# Redesigning a minibinder against a Vibrio phage tail assembly protein

The target is a phage tail assembly protein from Vibrio.

Target sequence: MWKPIEVTLCWPVKDDKDQEIKVLVLKPITRGDHKAVLDEVNAEDERKVFEKFASISCGLTADEVKRLSYPDYNSLIRHLSDYVARPASFFAEQDGKKINADSPELLVPIKGDTGEQITQITLKVPTVQSVDIMNALPDNQEAKTEWLTQDCSGLSKAELSRLSTQDWNQLQGRLNDFLNKTADYFLAETSK

Starting minibinder: TYKEHVAKLSPEEREHAMRLIRAIYGPLLGITPDMSDDEVLDIIDRHVEEGDVVYFPELVRPR

Predicted structure:
């Protein structure tokens, strides 16, 4: 069972209610929340990107972020960047565990559309026809990625939006392998 | 690749994309402000190929 990262502050700060903050518990950011932040934020203010990630993940306000010591802020943004940019296997490997890229067990289980818990996704390999359908979509890479992920995972758009970014990233990495690697790559994996 | 997609953007779109790209990946990959946009994209595309980080098409979509 993967545990959320905890950041122990070297220099504790006061929250907006004048209570001491000593530890930040970084809950996962969902794919849906990550996309919403990127759609909303003005590129001229990258500090605001991480303020929103911090708000979602550990509840810090913009004023509370500003009160962090700079070394603690650096630690926080490093961990948040890992959450949003690294695949689930990166985190599992830190615990000495390996994720099956074809049938990844989720780092963070999600609730399905009918209320069931989803703990593992099995990816089907896209066919030439699948790729032709994806490429026939409008020249919008986000739409193509979403379609292919739904097709290969069997999950709805809503279910995919509830994935942690780490688990979403894991799926994207393997789908990229399916689109870009030759069969020899996969045969070498299975013969081991 | 990021490099191919950024090349298709207008100058304003590229500036926006590069700021977000640097914000997301910079803390992870040792990207410094003095690196050129091309150098940054080469670093990131290499790490995506290696499976270290993941490509986000949202960052390079036309506006």
């Amino acid at each position: 069972m993967w545990k959320p990262i905890e950041v122990t502050l070297c220099w504790p700060v006061k929250d907006d209610k004048d209570q001491e903050i000593k530890v930040l518990v970084l809950k996962p950011i969902t794919r849906g929340d990550h996309k919403a932040v990127l759609d909303e934020v003005n590129a001229e203010d990258e500090r605001k990107v991480f303020e929103k990630f911090a708000s979602i993940s550990c509840g810090l306000t913009a004023d509370e972020v500003k009160r962090l010591s700079y070394p603690d802020y650096n630690s926080l943004i490093r961990h948040l960047s890992d959450y949003v940019a690294r695949p689930a296997s990166f985190f599992a490997e830190q615990d000495g565990k390996k994720i099956n890229a074809d049938s990844p067990e989720l780092l963070v289980p999600i609730k399905g559309d009918t209320g069931e818990q989803i703990t593992q996704i099995t990816l089907k390999v896209p066919t030439v026809q699948s790729v032709d359908i994806m490429n026939a979509l409008p020249d919008n890479q986000e739409a193509k990625t979403e379609w292919l992920t739904q097709d290969c995972s069997g999950l709805s758009k809503a279910e995919l939006s509830r994935l942690s970014t780490q688990d979403w990233n894991q799926l994207q990495g393997r789908l990229n392998d399916f689109l870009n690697k030759t069969a020899d790559y996969f045969l070498a994996e299975t013969s081991k | 690749t990021y490099k191919e997609h950024v090349a298709k953007l207008s100058p304003e779109e590229r500036e926006h994309a590069m700021r977000l790209i640097r914000a997301i990946y910079g803390p992870l990959l040792g990207i410094t402000p003095d690196m050129s946009d091309d150098e940054v994209l080469d670093i990131i595309d290499r790490h995506v190929e290696e499976g270290d980080v993941v490509y986000f098409p949202e960052l390079v979509r036309p506006r």

All structures and binding outcomes described here are computed predictions, not measurements.

## 1. P57→I

The substitution P57→I, in the binder's C-terminal loop, is predicted to be neutral. Proline rests against target Q141 and E142, and isoleucine keeps the same partners, which suggests that proline's rigid ring is not essential here. The starting design remains the template, the best design so far and the one from which the next variant is made.

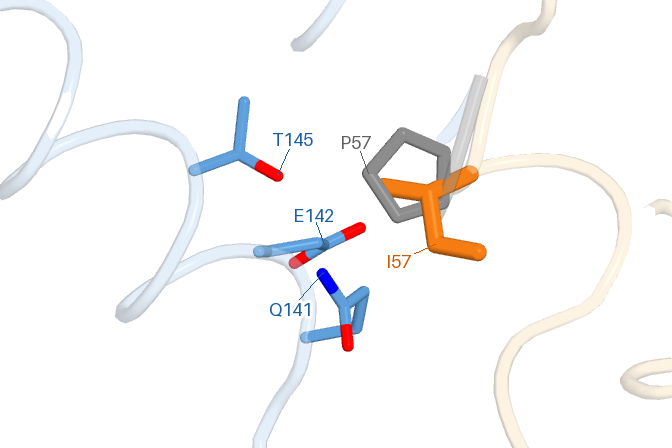
P57→I beside target Q141, E142 and T145, with the old side chain in gray, the new one in orange and target residues in blue. These views use one predicted model apiece and draw its polar contacts as dashes; only those that persist from model to model count as bonds in the text.

## 2. R19→F

In the binder's second helix, R19→F leaves predicted affinity about the same. Arginine lies against target A43 and E44, while phenylalanine also reaches V41, D45, E46 and V49. Binder P27 and V53 pick up packing too, although binder L20 loses touch with target A43. The broader footprint brings no clear gain, perhaps because much of the surface under the nonpolar ring is acidic. R19 stays.

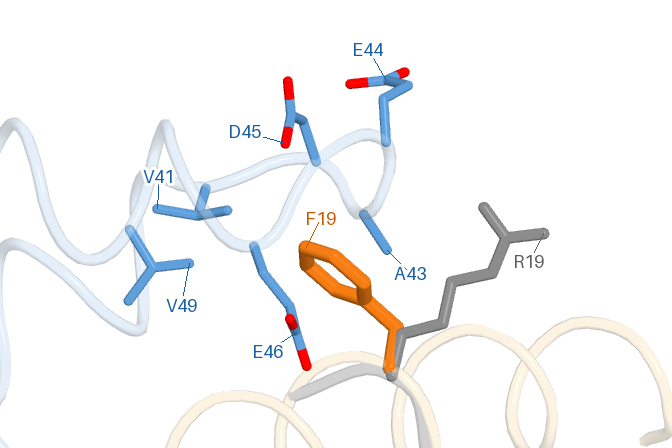
R19→F with target V41, A43, E44, D45, E46 and V49.

## 3. H16→Q

H16→Q, a turn earlier in that helix, is predicted to make little difference to binding. Histidine and glutamine are polar side chains of similar reach, and each sits against target A43. This contact does not appear to need a ring, and the template is unchanged.

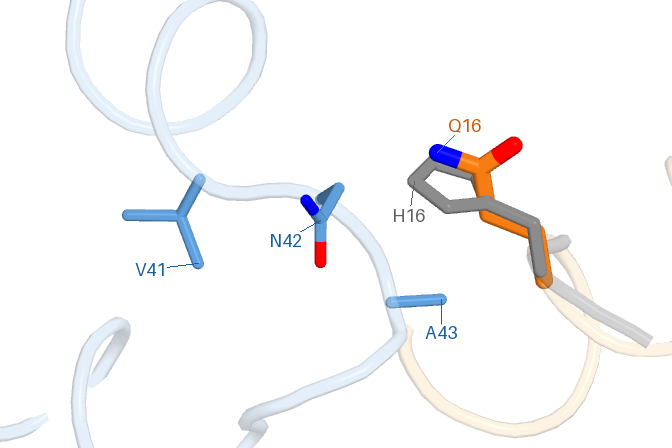
H16→Q next to target V41, N42 and A43.

## 4. H16→Q, V54→P and R61→K

Combining H16→Q with the loop substitutions V54→P and R61→K is predicted to weaken binding. The variant cannot be placed reliably on the target, so only the old contacts offer clues.

Binder V54 makes a backbone-to-backbone hydrogen bond with target A85. Proline, with its restricted backbone and no amide hydrogen, could disrupt that pairing. Binder R61 forms salt bridges with target D39 and E142, which lysine's smaller charged group may span less well. Since H16→Q was neutral alone, the loop changes are the likelier causes. None is kept.

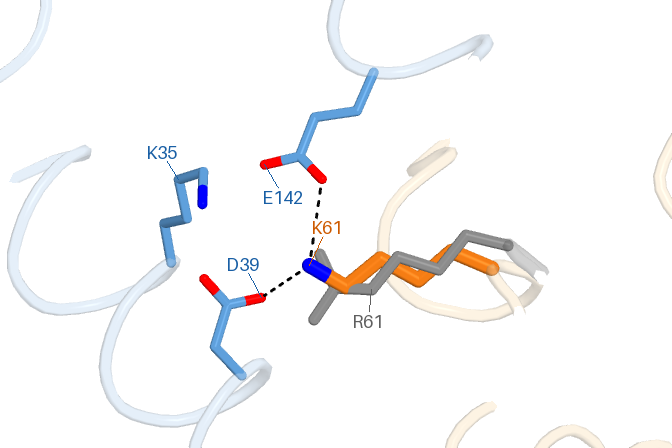
R61→K among target K35, D39 and E142.

## 5. I24→S, P27→D and R63→M

With I24→S and P27→D in the second helix and R63→M at the C-terminus, predicted affinity decreases. No dependable model of this complex emerges.

In the template, binder I24 meets the hydrophobic target residues F53 and V84, and binder P27 lies against target I77 and S81. Serine would give up nonpolar packing, while aspartate would bring a charge to a partly nonpolar surface. Binder R63 only grazes target L38, so the helix changes seem more suspect, though their effects cannot be separated. The template stands.

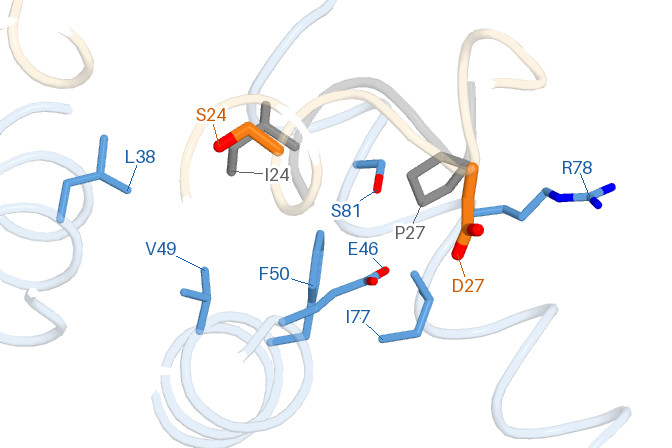
P27→D and I24→S, with target residues including F50, I77, R78 and S81.

## 6. D52→Y, V54→Y and P57→K

The loop substitutions D52→Y, V54→Y and P57→K are together predicted to be neutral. Binder Y52 packs against and hydrogen-bonds to target R86, already the aspartate's partner. Binder Y54 preserves the backbone bond with target A85 and extends its packing to G173. Binder K57 trades packing against target Q141 and E142 for a hydrogen bond to T145.

The loop seems to have room for larger side chains, although gains and losses could be cancelling. These substitutions are not carried forward.

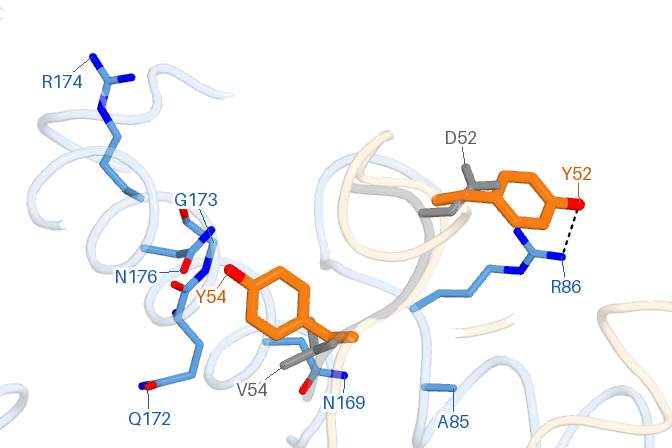
V54→Y and D52→Y, with target residues including A85, R86, N169, Q172 and G173.

## 7. H5→Q

H5→Q, in the binder's first helix, is predicted to be beneficial. Both side chains only brush target Q141 in this comparison, so the contacts do not explain the improvement. The variant becomes the new template.

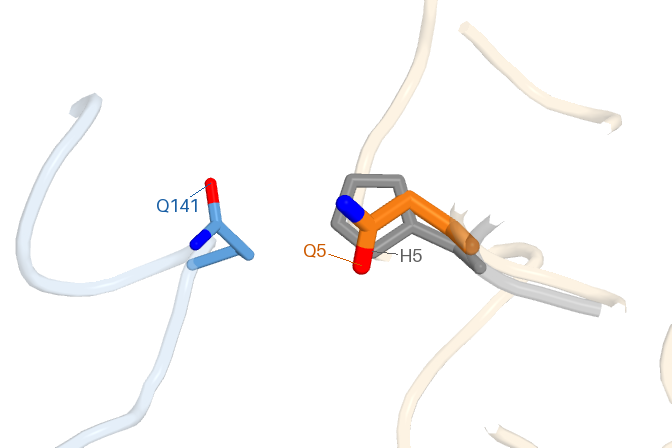
H5→Q near target Q141.

## 8. V54→T

Back in the loop, V54→T is predicted to strengthen binding. Threonine has nearly the shape of valine, with a hydroxyl in place of a methyl group. It retains the backbone bond with target A85 and the packing against N169 and Q172, and adds a hydrogen bond to N169. Nearby, binder V53 settles against target A85, and binder E58 against target K35.

The gain may come from the new bond, from a closer fit of the loop, or from both. T54 joins Q5 in the template.

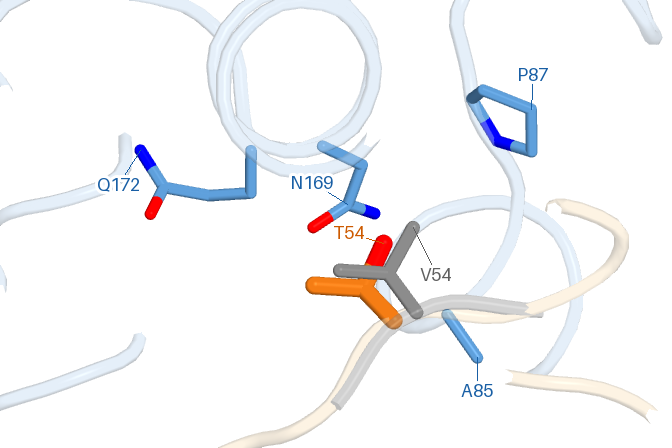
V54→T with target A85, P87, N169 and Q172.

## 9. Q5→N

Shortening the first-helix glutamine with Q5→N has no clear effect on predicted affinity. In the current template's model, binder Q5 rests on target Q141, whereas asparagine finds no lasting partner. Binder H16 also loses its contacts with target A43, and binder Y55 its packing against target Q141. These losses appear tolerable, so direct contact from position 5 is probably a minor contribution. The template keeps Q5.

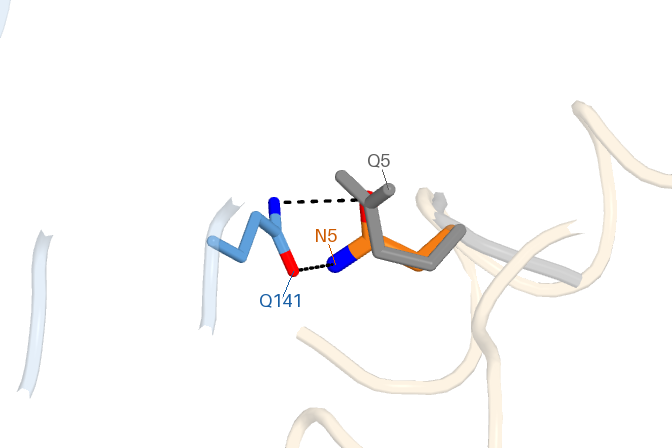
Q5→N near target Q141.

## 10. R19→Y, L28→Y and E58→D

A variant carrying R19→Y and L28→Y in the second helix and E58→D in the loop is predicted to bind far more weakly. The binder shifts on the target, and none of the new side chains holds a consistent contact.

Previously, binder R19 touched target A43, binder L28 fitted against target S81 and D82, and binder E58 formed salt bridges with target R31 and K35. Tyrosine may be too bulky at 28, or aspartate too short at 58 to reach its basic partners, but neither idea is tested alone. The variant is dropped.

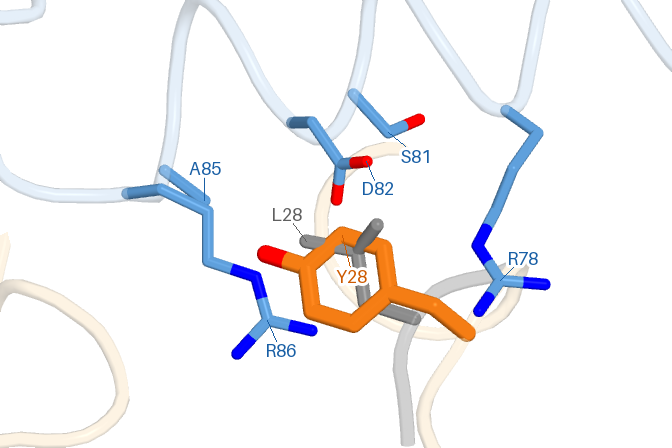
L28→Y with target R78, S81, D82, A85 and R86.

## 11. P27→W

P27→W, in the second helix, is predicted to bind about as tightly as the template. Proline touches target S81 and makes a backbone hydrogen bond to R78. Tryptophan instead spreads across target N74, I77 and R78, while binder I24 loses its backbone bond to target S81. The added packing may simply offset the lost hydrogen bonds. P27 is retained.

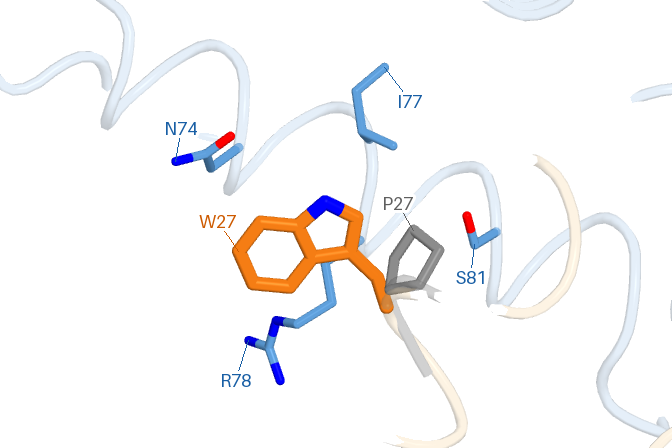
P27→W alongside target N74, I77, R78 and S81.

## 12. T54→S, P57→I and R61→M

Together, the loop substitutions T54→S, P57→I and R61→M are predicted to destabilize the complex severely. Serine keeps the backbone bond with target A85 but loses the hydrogen bond to N169 and the packing against Q172. Isoleucine keeps proline's partners, as it did when it was neutral alone. Methionine still touches target E142, but without a charge it cannot replace arginine's salt bridges to D39 and E142. Binder Y55 also loses its hydrogen bond to target Q141.

The missing salt bridges and reduced packing at 54 are both plausible causes. The template is unchanged.

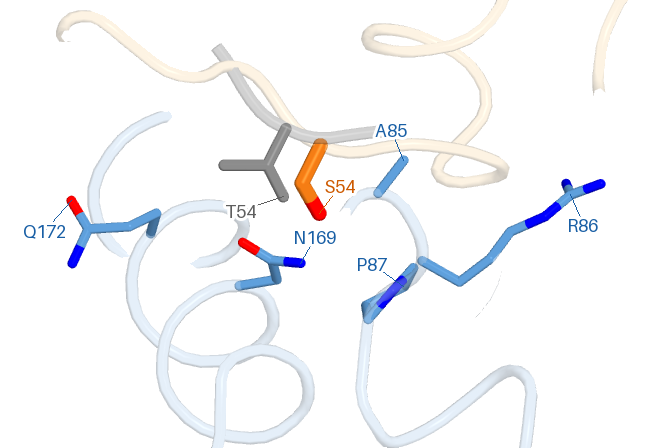
T54→S with target A85, R86, P87, N169 and Q172.

## 13. F56→Q

With F56→Q in the middle of the loop, predicted affinity increases. Phenylalanine leans on target H34 and A85, whereas glutamine hydrogen-bonds to H34 and to the backbone of V84. Its amide can both donate and accept hydrogen bonds, so it probably satisfies polar groups that the ring could only cover.

The surroundings adjust as well. Among other changes, binder I24 and Y25 gain packing against target V84 and A85, respectively, and binder T54 loses its hydrogen bond to target N169, which therefore seems dispensable. Q56 enters the template.

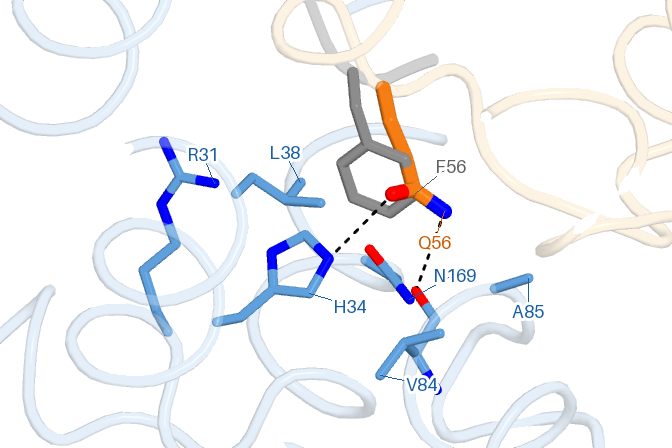
F56→Q among target R31, H34, L38, V84, A85 and N169.

## 14. Q5→R

In the first helix, Q5→R is predicted to be neutral. Arginine lies against target Q141 just as glutamine does, and its charge makes no new salt bridge. Neither a shorter amide nor a longer basic side chain has made much difference here, leaving glutamine's earlier advantage over histidine unexplained. Q5 stays.

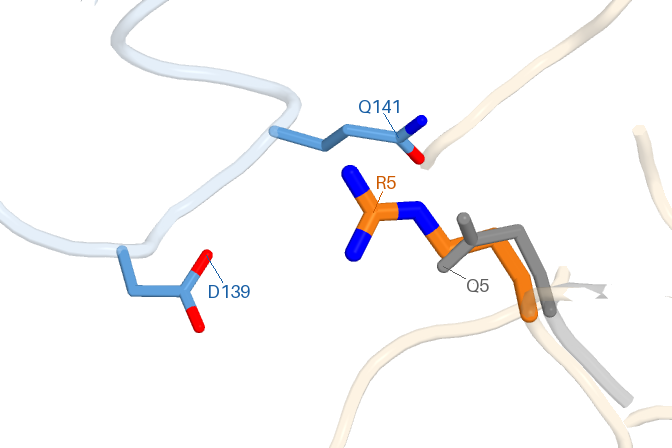
Q5→R near target D139 and Q141.

## 15. L28→E, P57→T and R61→L

Pairing L28→E in the second helix with P57→T and R61→L in the loop is predicted to be strongly deleterious. The bound arrangement is too uncertain to reveal new contacts.

Judging from the template, glutamate at 28 would put a negative charge beside target D82, and leucine at 61 would remove the salt bridges to target D39 and E142. Either could be costly. Binder position 57, against target Q141 and E142, has tolerated other side chains, but threonine cannot be cleared on that basis alone. All three are discarded.

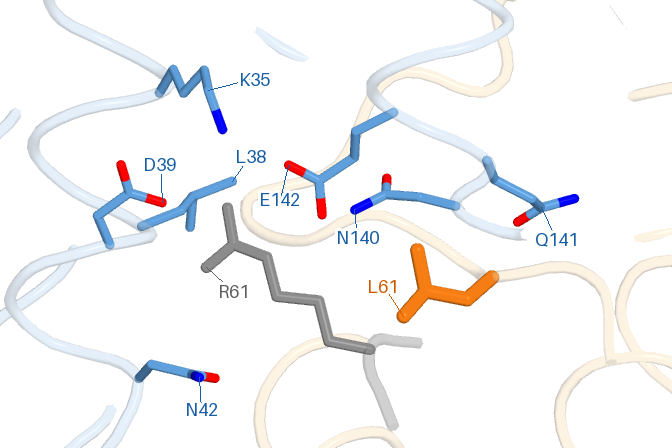
R61→L, overlaid on the template's pose, with target residues including K35, D39 and E142.

## 16. H16→T, L28→I and T54→I

H16→T and L28→I in the second helix, together with T54→I in the loop, are predicted to stabilize the complex. Binder T16 still touches target A43, though it lacks histidine's hydrogen bond to that residue's backbone. Binder I28 keeps leucine's contacts with target S81 and D82 and adds R78 and R86, whose long side chains offer nonpolar surface below their charged tips. Binder I54 maintains the backbone bond with target A85 and the packing against N169, and also reaches P87.

Better packing at 28 and 54 is a reasonable explanation, but no single substitution can take the credit. All three pass into the template.

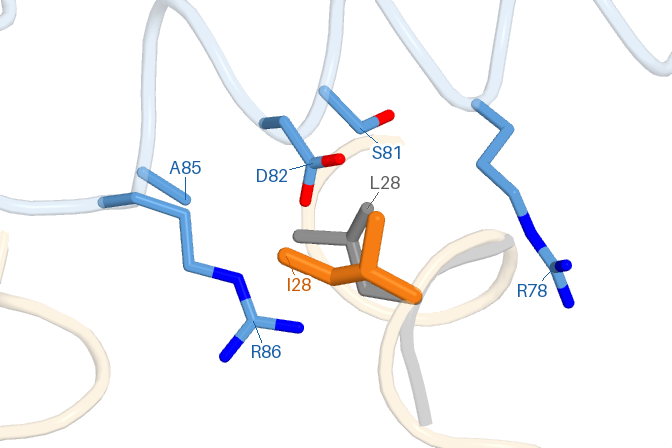
L28→I with target R78, S81, D82, A85 and R86.

## 17. I28→D

When I28→D is made alone in the second helix, predicted affinity decreases sharply. Aspartate forms a salt bridge with target R86, but gives up most of isoleucine's packing and sits close to the likewise negative target D82. The salt bridges from binder D52 to target R86 and from binder E49 to target K181 disappear.

The new ion pair thus seems only to replace an existing one, at the cost of repulsion and lost packing. The template keeps I28.

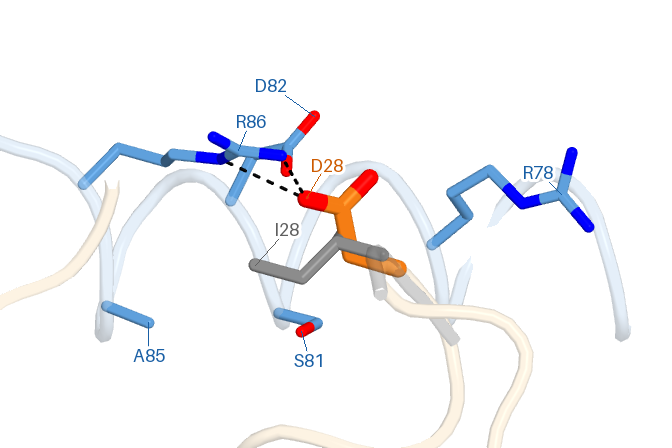
I28→D with target R78, S81, D82, A85 and R86.

## 18. Y55→S

The loop substitution Y55→S is predicted to weaken binding greatly. In the template, tyrosine both rests against target Q141 and hydrogen-bonds to it. Serine also has a hydroxyl, but lacks the ring's reach and surface. The ring may additionally help hold the loop in shape, although with no trustworthy placement of the variant this remains an inference. Y55 is retained.

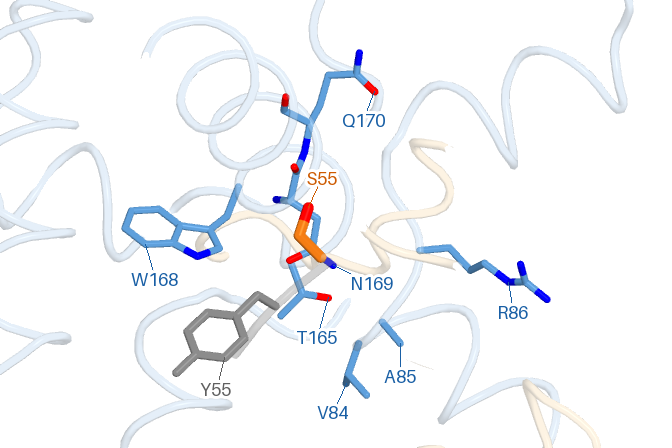
Y55→S, overlaid on the template's pose, with target residues including V84, A85, W168 and N169.

## The final design

The best design is variant 16, which is predicted to bind far more tightly than the starting minibinder. It carries H5→Q, H16→T, L28→I, V54→I (by way of threonine) and F56→Q.

Final sequence: TYKEQVAKLSPEERETAMRLIRAIYGPILGITPDMSDDEVLDIIDRHVEEGDVIYQPELVRPR

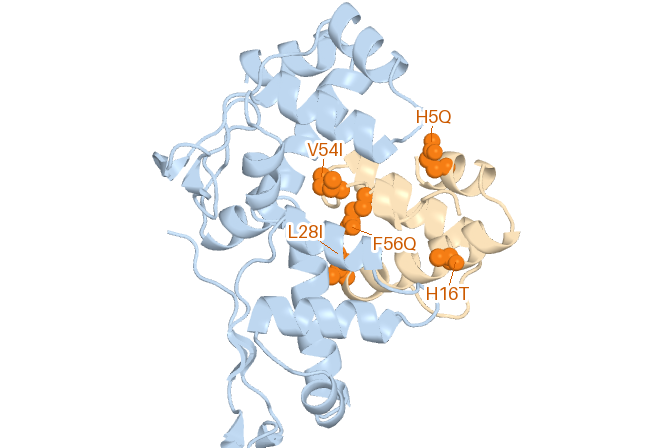
The final complex, with the target in pale blue, the binder in pale orange and side chains that differ from the start as orange spheres.

## What this target wants from a binder

The predictions favor an interface carried by the binder's second helix and C-terminal loop. On the helix, they favor nonpolar side chains of moderate size: I24 against target F53 and V84, and isoleucine or leucine at 28 against target S81 and D82.

In the loop, they favor a backbone at 54 that pairs with target A85, bearing a branched side chain such as threonine or isoleucine. Tyrosine suits 55, beside target Q141, and glutamine suits 56, where it can hydrogen-bond to target H34 and V84. The best designs also keep binder E58 paired with target R31, and binder R61 with target D39 and E142. The evidence for these two positions, as for I24, comes only from combined substitutions.

The clearest things to avoid are aspartate at 28 and trimming Y55 to serine. Proline at 54, tyrosine or glutamate at 28, aspartate at 27 and replacements for R61 are also suspect, having appeared only in combinations predicted to bind more weakly. Extra aromatic bulk at 19 or 27 and isoleucine at 57 are tolerated, but bring no predicted gain in affinity.